User: The target is a formylmethanofuran dehydrogenase subunit E domain-containing protein. Where does this 93-residue minibinder sit on it?

Target sequence: MHKELSHEEALFFLNRFHGHIGPYLVLGYRAGLIANRILGDDPFAKRAHTMTGSKTPISCFTDGVQLGSCCTLGKGNITVSDEGEPRVRFELADGSEGIEVCLTDEAKARIATAHDWDGADRLGRQMLTEPEEELFVINHTIPAPADS

Starting binder: SKRAEEIRKLRKEFRKEYKEERKEIRELYKELYKKLKKTGSEEDYNEIRKELDKKFDELEEKLEKENPKAAKYFKKLRKNYDPIALFFTFFAD

The predicted pose of the binder on its target:
Amino acid sequence: MHKELSHEEALFFLNRFHGHIGPYLVLGYRAGLIANRILGDDPFAKRAHTMTGSKTPISCFTDGVQLGSCCTLGKGNITVSDEGEPRVRFELADGSEGIEVCLTDEAKARIATAHDWDGADRLGRQMLTEPEEELFVINHTIPAPADS
Amino acid sequence: SKRAEEIRKLRKEFRKEYKEERKEIRELYKELYKKLKKTGSEEDYNEIRKELDKKFDELEEKLEKENPKAAKYFKKLRKNYDPIALFFTFFAD
Repeated sequence: MHKELSHEEALFFLNRFHGHIGPYLVLGYRAGLIANRILGDDPFAKRAHTMTGSKTPISCFTDGVQLGSCCTLGKGNITVSDEGEPRVRFELADGSEGIEVCLTDEAKARIATAHDWDGADRLGRQMLTEPEEELFVINHTIPAPADS
Repeated sequence: SKRAEEIRKLRKEFRKEYKEERKEIRELYKELYKKLKKTGSEEDYNEIRKELDKKFDELEEKLEKENPKAAKYFKKLRKNYDPIALFFTFFAD
């Protein structure tokens, strides 16, 4: 079940789950929304694989991906590899279609300038509403056979 | 930000001013996808990419002549999105 959240609703949702607002969290959330648009918004029909590892701040992207896409640890449809990159692959469960969502170099550079909690919070809030094409690089993929 | 707002305005103008080109691209995709459905082949999948790229080349050339700011925007779209992702994001509706 998906309801499009207002800006304020999304920030409350993200903050309540994650404990604060930052750019990786927000961009992960938006990456999940992109997957819902391209691959469909059925919370049971997709899998996600993020490359963030588990070390903050980059791993905050994976929290956002869960909240945006509904690919979650609890449903067993998200996995994480320890590559230290704010990048995610999504695919339909039947393996027929996928996308990979990365950040633009410009977005990464902006995140690198957010040196404290207040700066990260402000940048995350800004990035929630910025044009998608300024933030993301999106590739369509044919997923590898099962086990990939 | 003022940059983000300018981009939103260009995106709206792009979609409004080039409806005929968008319609042609949707019909092309529909035709190529119908063929892919019949064969299931990787060759037909890659043909979709190739034919979309040809249409995006044509649209880009037209934009360069008619609206250089929109052309710059479209080049950025093409840099960041592969042809099928670009189609589904900006042309499929």

Reply: It covers an acidic stretch, target E132, E133 and E134, along with neighbouring P131 and the strand carrying I138 and H140. Binder helices 1 and 4 face the acidic stretch, while binder N80 and D82 form backbone hydrogen bonds with the strand. All structures and binding effects here are computed predictions, not laboratory measurements.

User: What does I7→T + F87→Y do?

Reply: In helix 1, I7 rests against target P131, E133 and E134; F87 in helix 5 has no consistent target contact. Predicted affinity increases, and this variant becomes the working design. T7 keeps those contacts and adds a hydrogen bond to E134, while Y87 remains unengaged. That bond may help, but the two mutations are not separated.

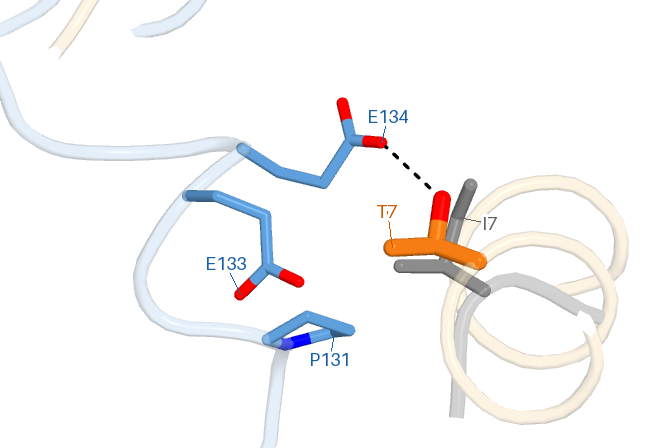
I7→T beside target P131, E133 and E134, with the old side chain gray, the new one orange and target residues blue. Each close-up shows one of several predicted models, with close polar atoms joined by dashes; the text counts only contacts that most of the models share.

User: What about Y73→F?

Reply: Y73 in helix 4 lies against target E133 and hydrogen-bonds to it. The variant is predicted to bind far more weakly and has no reliable placement. Phenylalanine lacks only the hydroxyl, suggesting that this hydrogen bond matters.

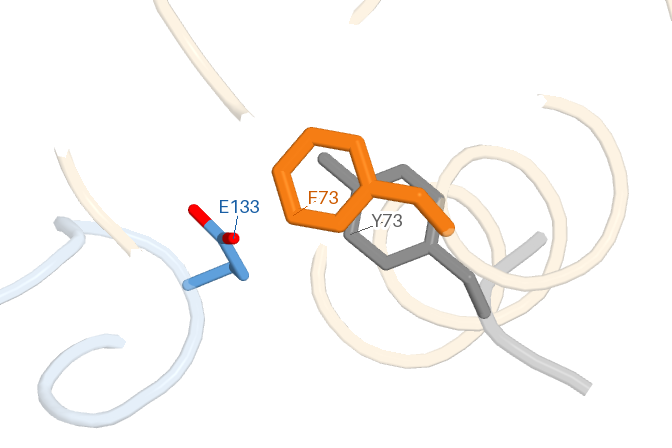
Y73→F beside target E133.

User: And Y73→R?

Reply: This replaces the same ring and hydroxyl at target E133. Predicted affinity decreases sharply, and the binding geometry is uncertain. Arginine can pair with glutamate, but positive charge apparently cannot substitute for tyrosine's shape here.

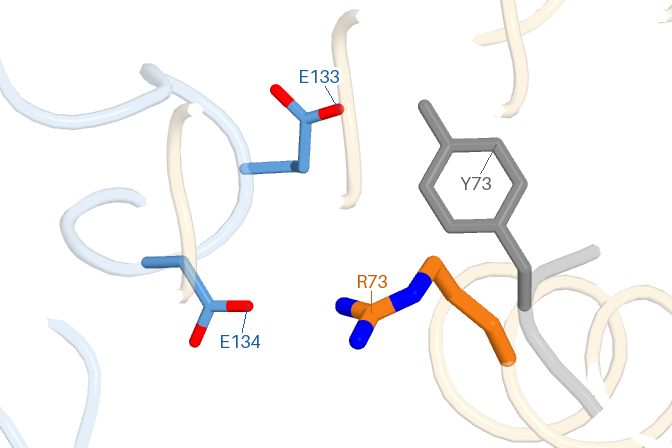
Y73→R overlaid on the earlier pose, near target E133 and E134.

User: How does R3→K + Y81→H fare?

Reply: R3 in helix 1 forms a salt bridge with target E106 and touches E134. Binder loop residue Y81 hydrogen-bonds to target E132 and lies against E133 and I138. This is expected to be a much weaker binder, with no dependable pose. The shorter histidine may fail to span Y81's partners, though either mutation could be responsible.

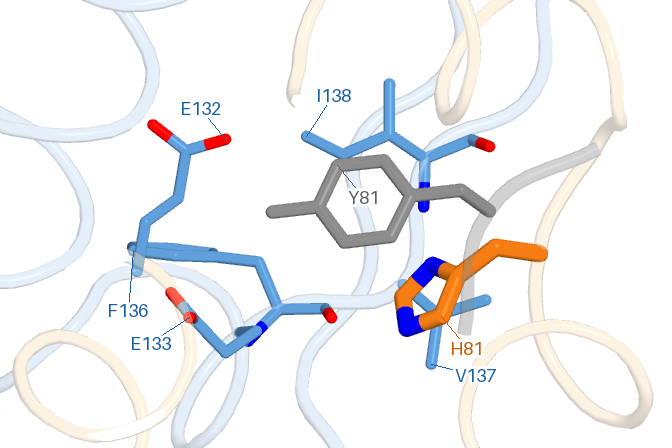
Y81→H overlaid on the earlier pose, near target E132, E133 and I138.

User: What happens with T89→L?

Reply: T89 in helix 5 hydrogen-bonds to target R37. The mutation is predicted to impair binding severely, leaving the new contacts unresolved. Leucine is bulkier and has no hydroxyl, so crowding or the missing bond could explain it.

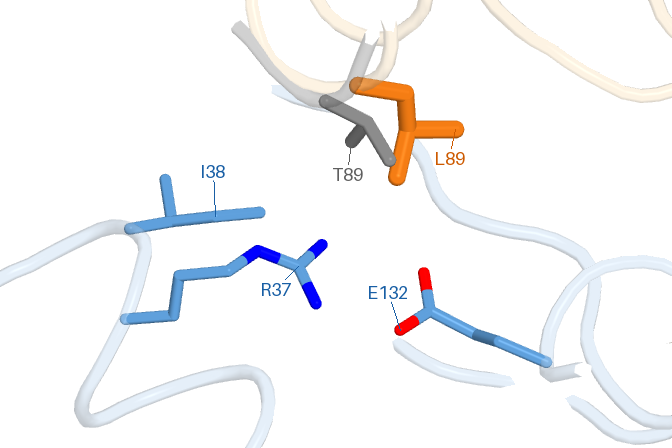
T89→L overlaid on the earlier pose, near target R37, I38 and E132.

User: And R11→K?

Reply: R11 in helix 1 makes a salt bridge with target E133. Predicted affinity is far lower, and no convincing complex emerges. Since lysine keeps the charge, arginine's reach and broad hydrogen-bonding tip probably matter.

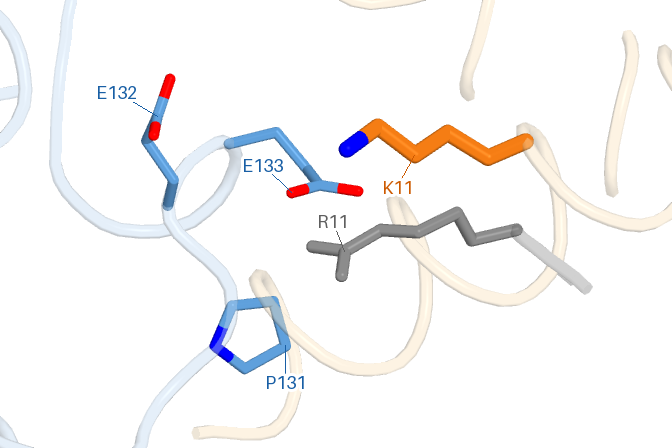
R11→K overlaid on the earlier pose, near target P131, E132 and E133.

User: What does F88→K do?

Reply: In the working design, F88 in helix 5 only grazes target H140. The variant is predicted to bind much more tightly and is carried forward. K88 forms a salt bridge with target E97 and lies along H140, while binder R11 gains contact with target P131. Lysine seems to suit both neighbours, offering a charged tip to the glutamate and a hydrocarbon stem to the histidine.

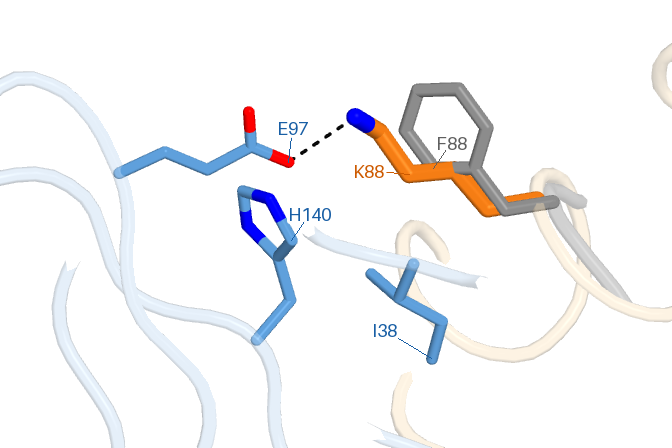
F88→K beside target I38, E97 and H140.

User: From there, what about N80→D + K88→R?

Reply: N80 in helix 4 hydrogen-bonds to the target backbone at E133 and I138 and touches V137; K88 engages target E97 and H140. Predicted affinity decreases greatly, with no trustworthy arrangement. Aspartate loses the side chain's hydrogen-bond donor and brings negative charge toward the acidic stretch. That is a plausible cause, but R88 may contribute too.

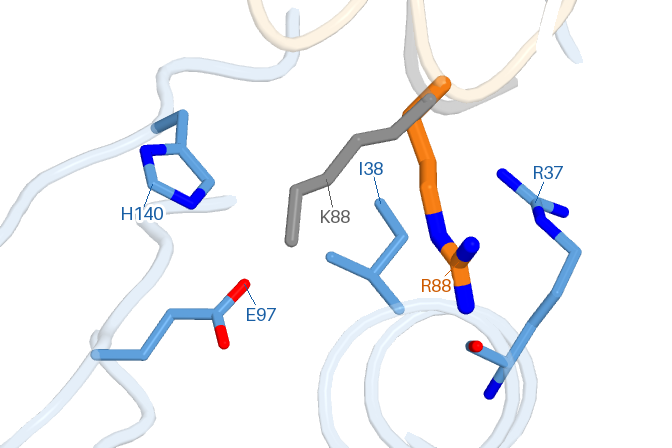
K88→R overlaid on the earlier pose, near target R37, I38, E97 and H140.

User: How about A4→P?

Reply: A4 in helix 1 sits against target P131. A much weaker binder is expected, and its position on the target is unclear. Proline lacks a backbone amide hydrogen and restricts the chain, so it may distort this end of the helix.

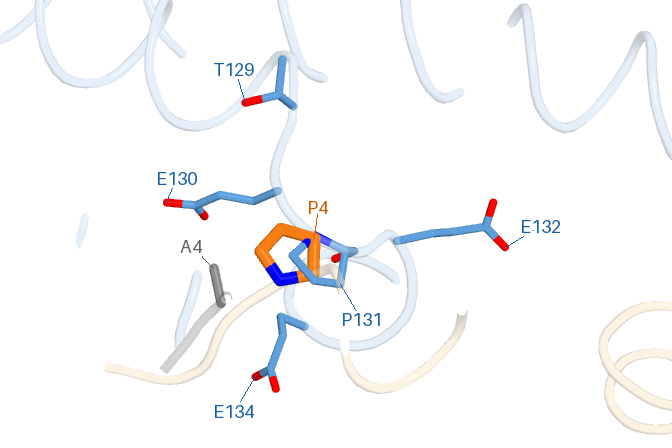
A4→P overlaid on the earlier pose, near target T129, P131 and E134.

User: What happens with Y73→V?

Reply: Y73 supplies packing and a hydrogen bond to target E133. Predicted affinity is much lower. V73 scarcely reaches E133, binder A4 and T7 lose contact with target P131, and binder R11 approaches the like-charged target R37. Binder R3 shifts from target E134 to P131, and binder K76 meets target E133. The short side chain seems to let the interface slip.

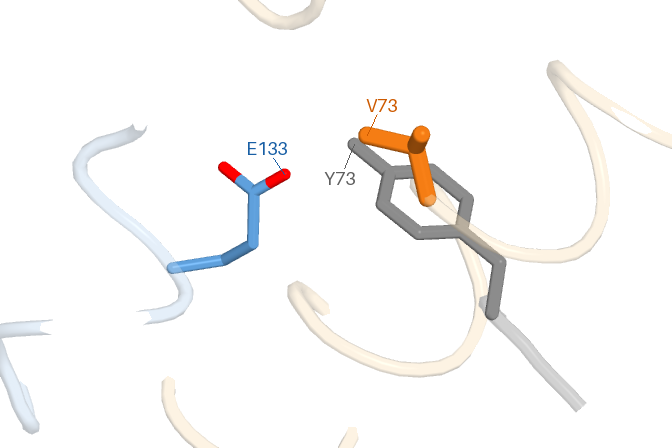
Y73→V beside target E133.

User: And Y81→Q?

Reply: The loop tyrosine bonds to target E132 and leans on E133 and I138. This variant is predicted to bind far more weakly and cannot be placed with confidence. Glutamine can hydrogen-bond, but probably cannot reproduce the ring's reach and packing surface.

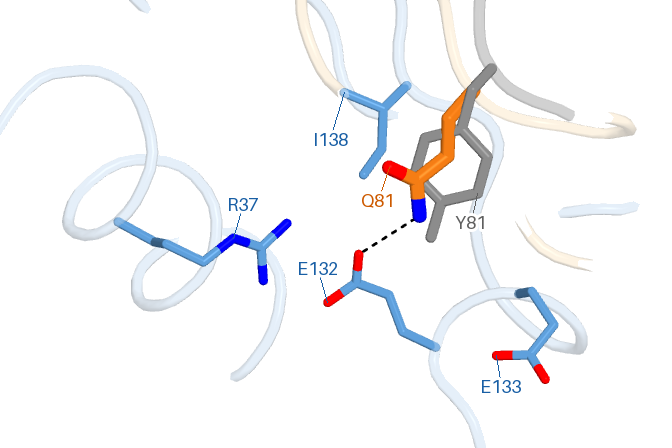
Y81→Q beside target R37, E132, E133 and I138.

User: What does T7→A do?

Reply: T7 touches target P131, E133 and E134, hydrogen-bonding to the last. The mutation is predicted to impair binding greatly. A7 retains only P131; binder R8 and R11 lose contact with that proline, and R8 also loses its bond to the target T129 backbone. Threonine's size and hydroxyl may together seat helix 1.

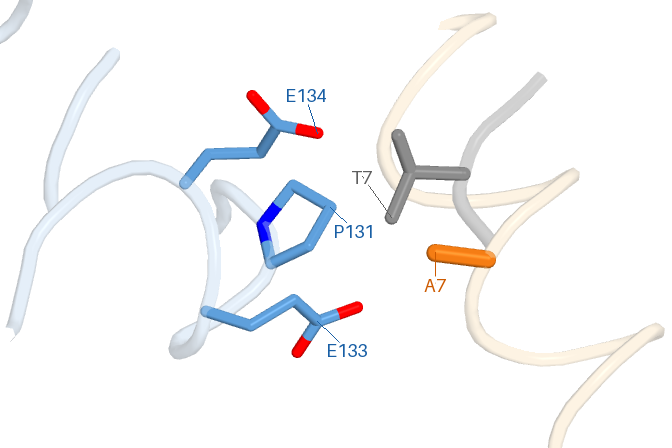
T7→A beside target P131, E133 and E134.

User: How does L36→Y fare?

Reply: L36 in helix 2 has no lasting contact with the target. Predicted affinity is higher, so the mutation joins the working design. Y36 hydrogen-bonds to the backbone of target S96, although binder R11 loses contact with target P131. The longer aromatic side chain appears to extend the interface to a loop that leucine does not reach.

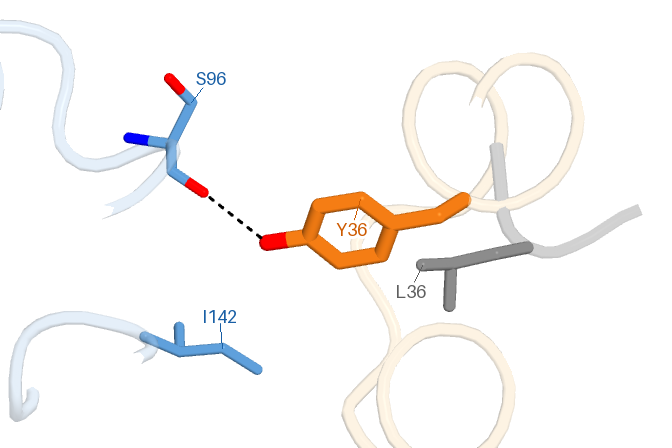
L36→Y beside target S96 and I142.

User: What about E42→R?

Reply: E42 in helix 3 rests on target I142. Predicted affinity is essentially unchanged, and E42 stays. R42 keeps that contact and bonds to the target P143 backbone, while binder R11 regains target P131. A bond at the interface's edge may gain little over bonding to water.

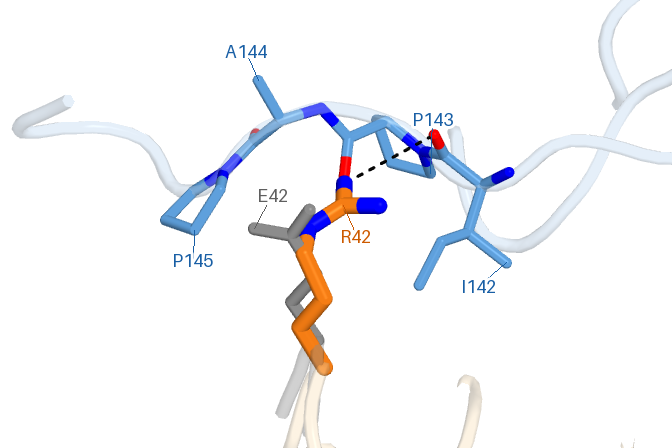
E42→R beside target I142, P143, A144 and P145.

User: And K88→E?

Reply: K88 now pairs with target E97, touches I38 and H140, and bonds to the I38 backbone. The variant is expected to be a far weaker binder, without a well-defined pose. Glutamate probably repels E97, and it cannot donate the hydrogen bond to the backbone.

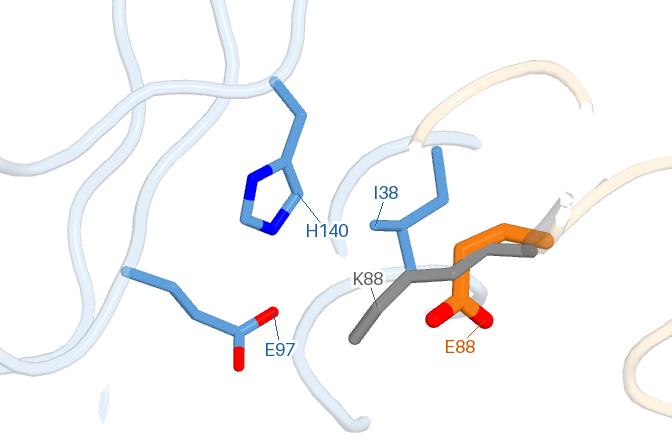
K88→E overlaid on the earlier pose, near target I38, E97 and H140.

User: What happens with I84→Y?

Reply: I84 in helix 5 nestles against target H140. Predicted affinity decreases steeply, and the new contacts cannot be assigned. Tyrosine may be too large for a spot where binder Y45, D82 and K88 already surround the histidine.

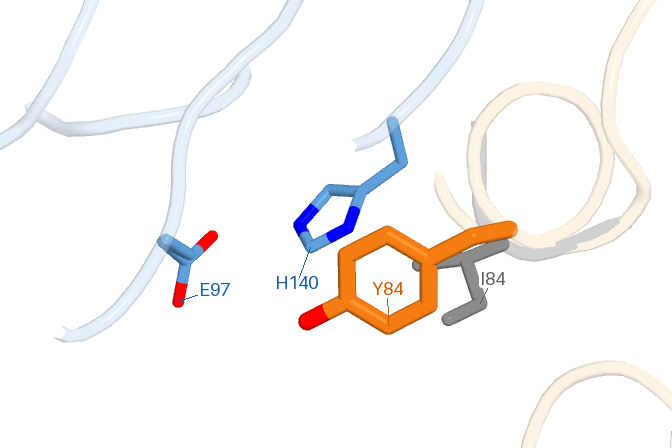
I84→Y overlaid on the earlier pose, near target E97 and H140.

User: How about R3→N + D82→E?

Reply: R3 now touches target E134 and forms a salt bridge with it. Binder loop residue D82 bonds to the target backbone at I138 and H140 and contacts N139 and H140. The variant is predicted to bind more weakly. N3 has no regular partner, E82 keeps everything except the H140 hydrogen bond, and binder K88 loses its H140 contact. Either the lost charge pair or the longer acid could account for this.

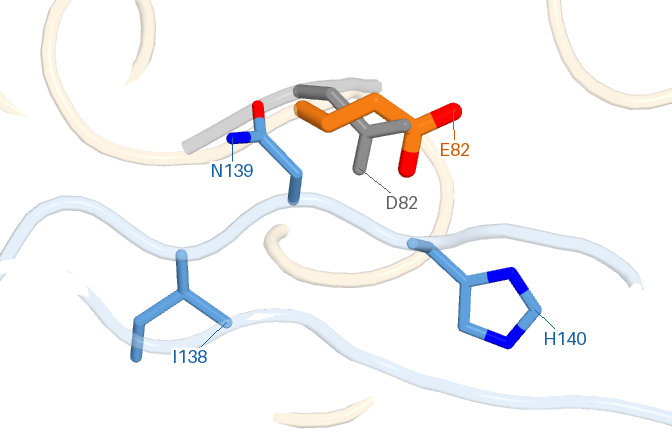
D82→E beside target I138, N139 and H140.

User: What does Y36→F do?

Reply: Y36 hydrogen-bonds to the target S96 backbone. Predicted affinity stays about the same, so Y36 is retained. F36 lies against target I142 instead, and binder K88 loses its packing against target I38. The S96 bond therefore looks dispensable, perhaps because an aromatic ring can find either contact.

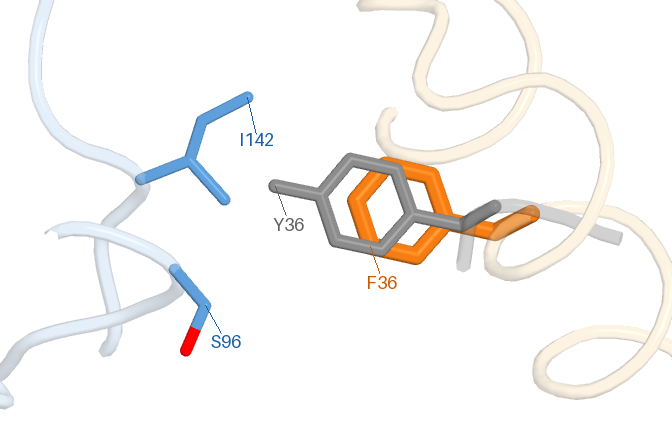
Y36→F beside target S96 and I142.

User: Which design is best overall?

Reply: The one carrying I7→T + L36→Y + F87→Y + F88→K. It is predicted to bind much more tightly than the starting binder, with a confidently modelled interface.

Final sequence: SKRAEETRKLRKEFRKEYKEERKEIRELYKELYKKYKKTGSEEDYNEIRKELDKKFDELEEKLEKENPKAAKYFKKLRKNYDPIALYKTFFAD

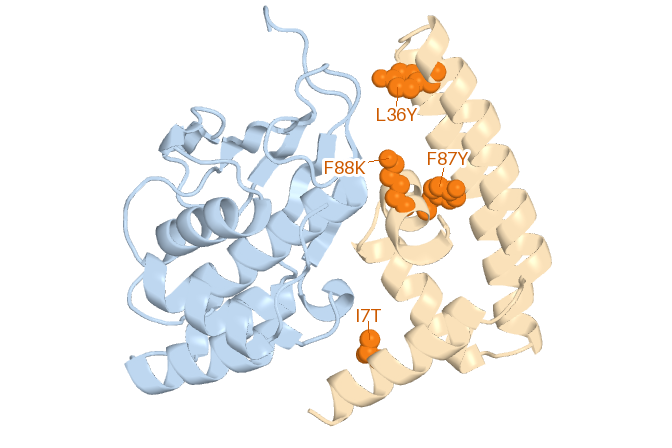
The final complex, with the target pale blue, the binder pale orange and side chains that differ from the start as orange spheres.

User: What does this target want from a binder?

Reply: At the acidic stretch, the predictions favor hydrogen-bond donors of particular shapes: binder R11 and Y73 for target E133, binder Y81 for target E132, and binder T7 for target E134. Along the target strand, they favor keeping binder N80 and D82, although both change only in paired mutations, and the compact I84 beside target H140.

Nearby, they favor lysine at binder position 88 facing target E97, and a small polar threonine at 89 facing target R37. Binder position 36 does well with either tyrosine or phenylalanine, position 42 tolerates either charge, and Y87 has no demonstrated role of its own.

The predictions argue against proline at binder position 4, alanine at 7, a bulky ring at 84 and negative charge at 88. Around target E133, even conservative swaps such as R11→K and Y73→F are expected to weaken binding greatly, so matching only the charge or only the ring appears insufficient.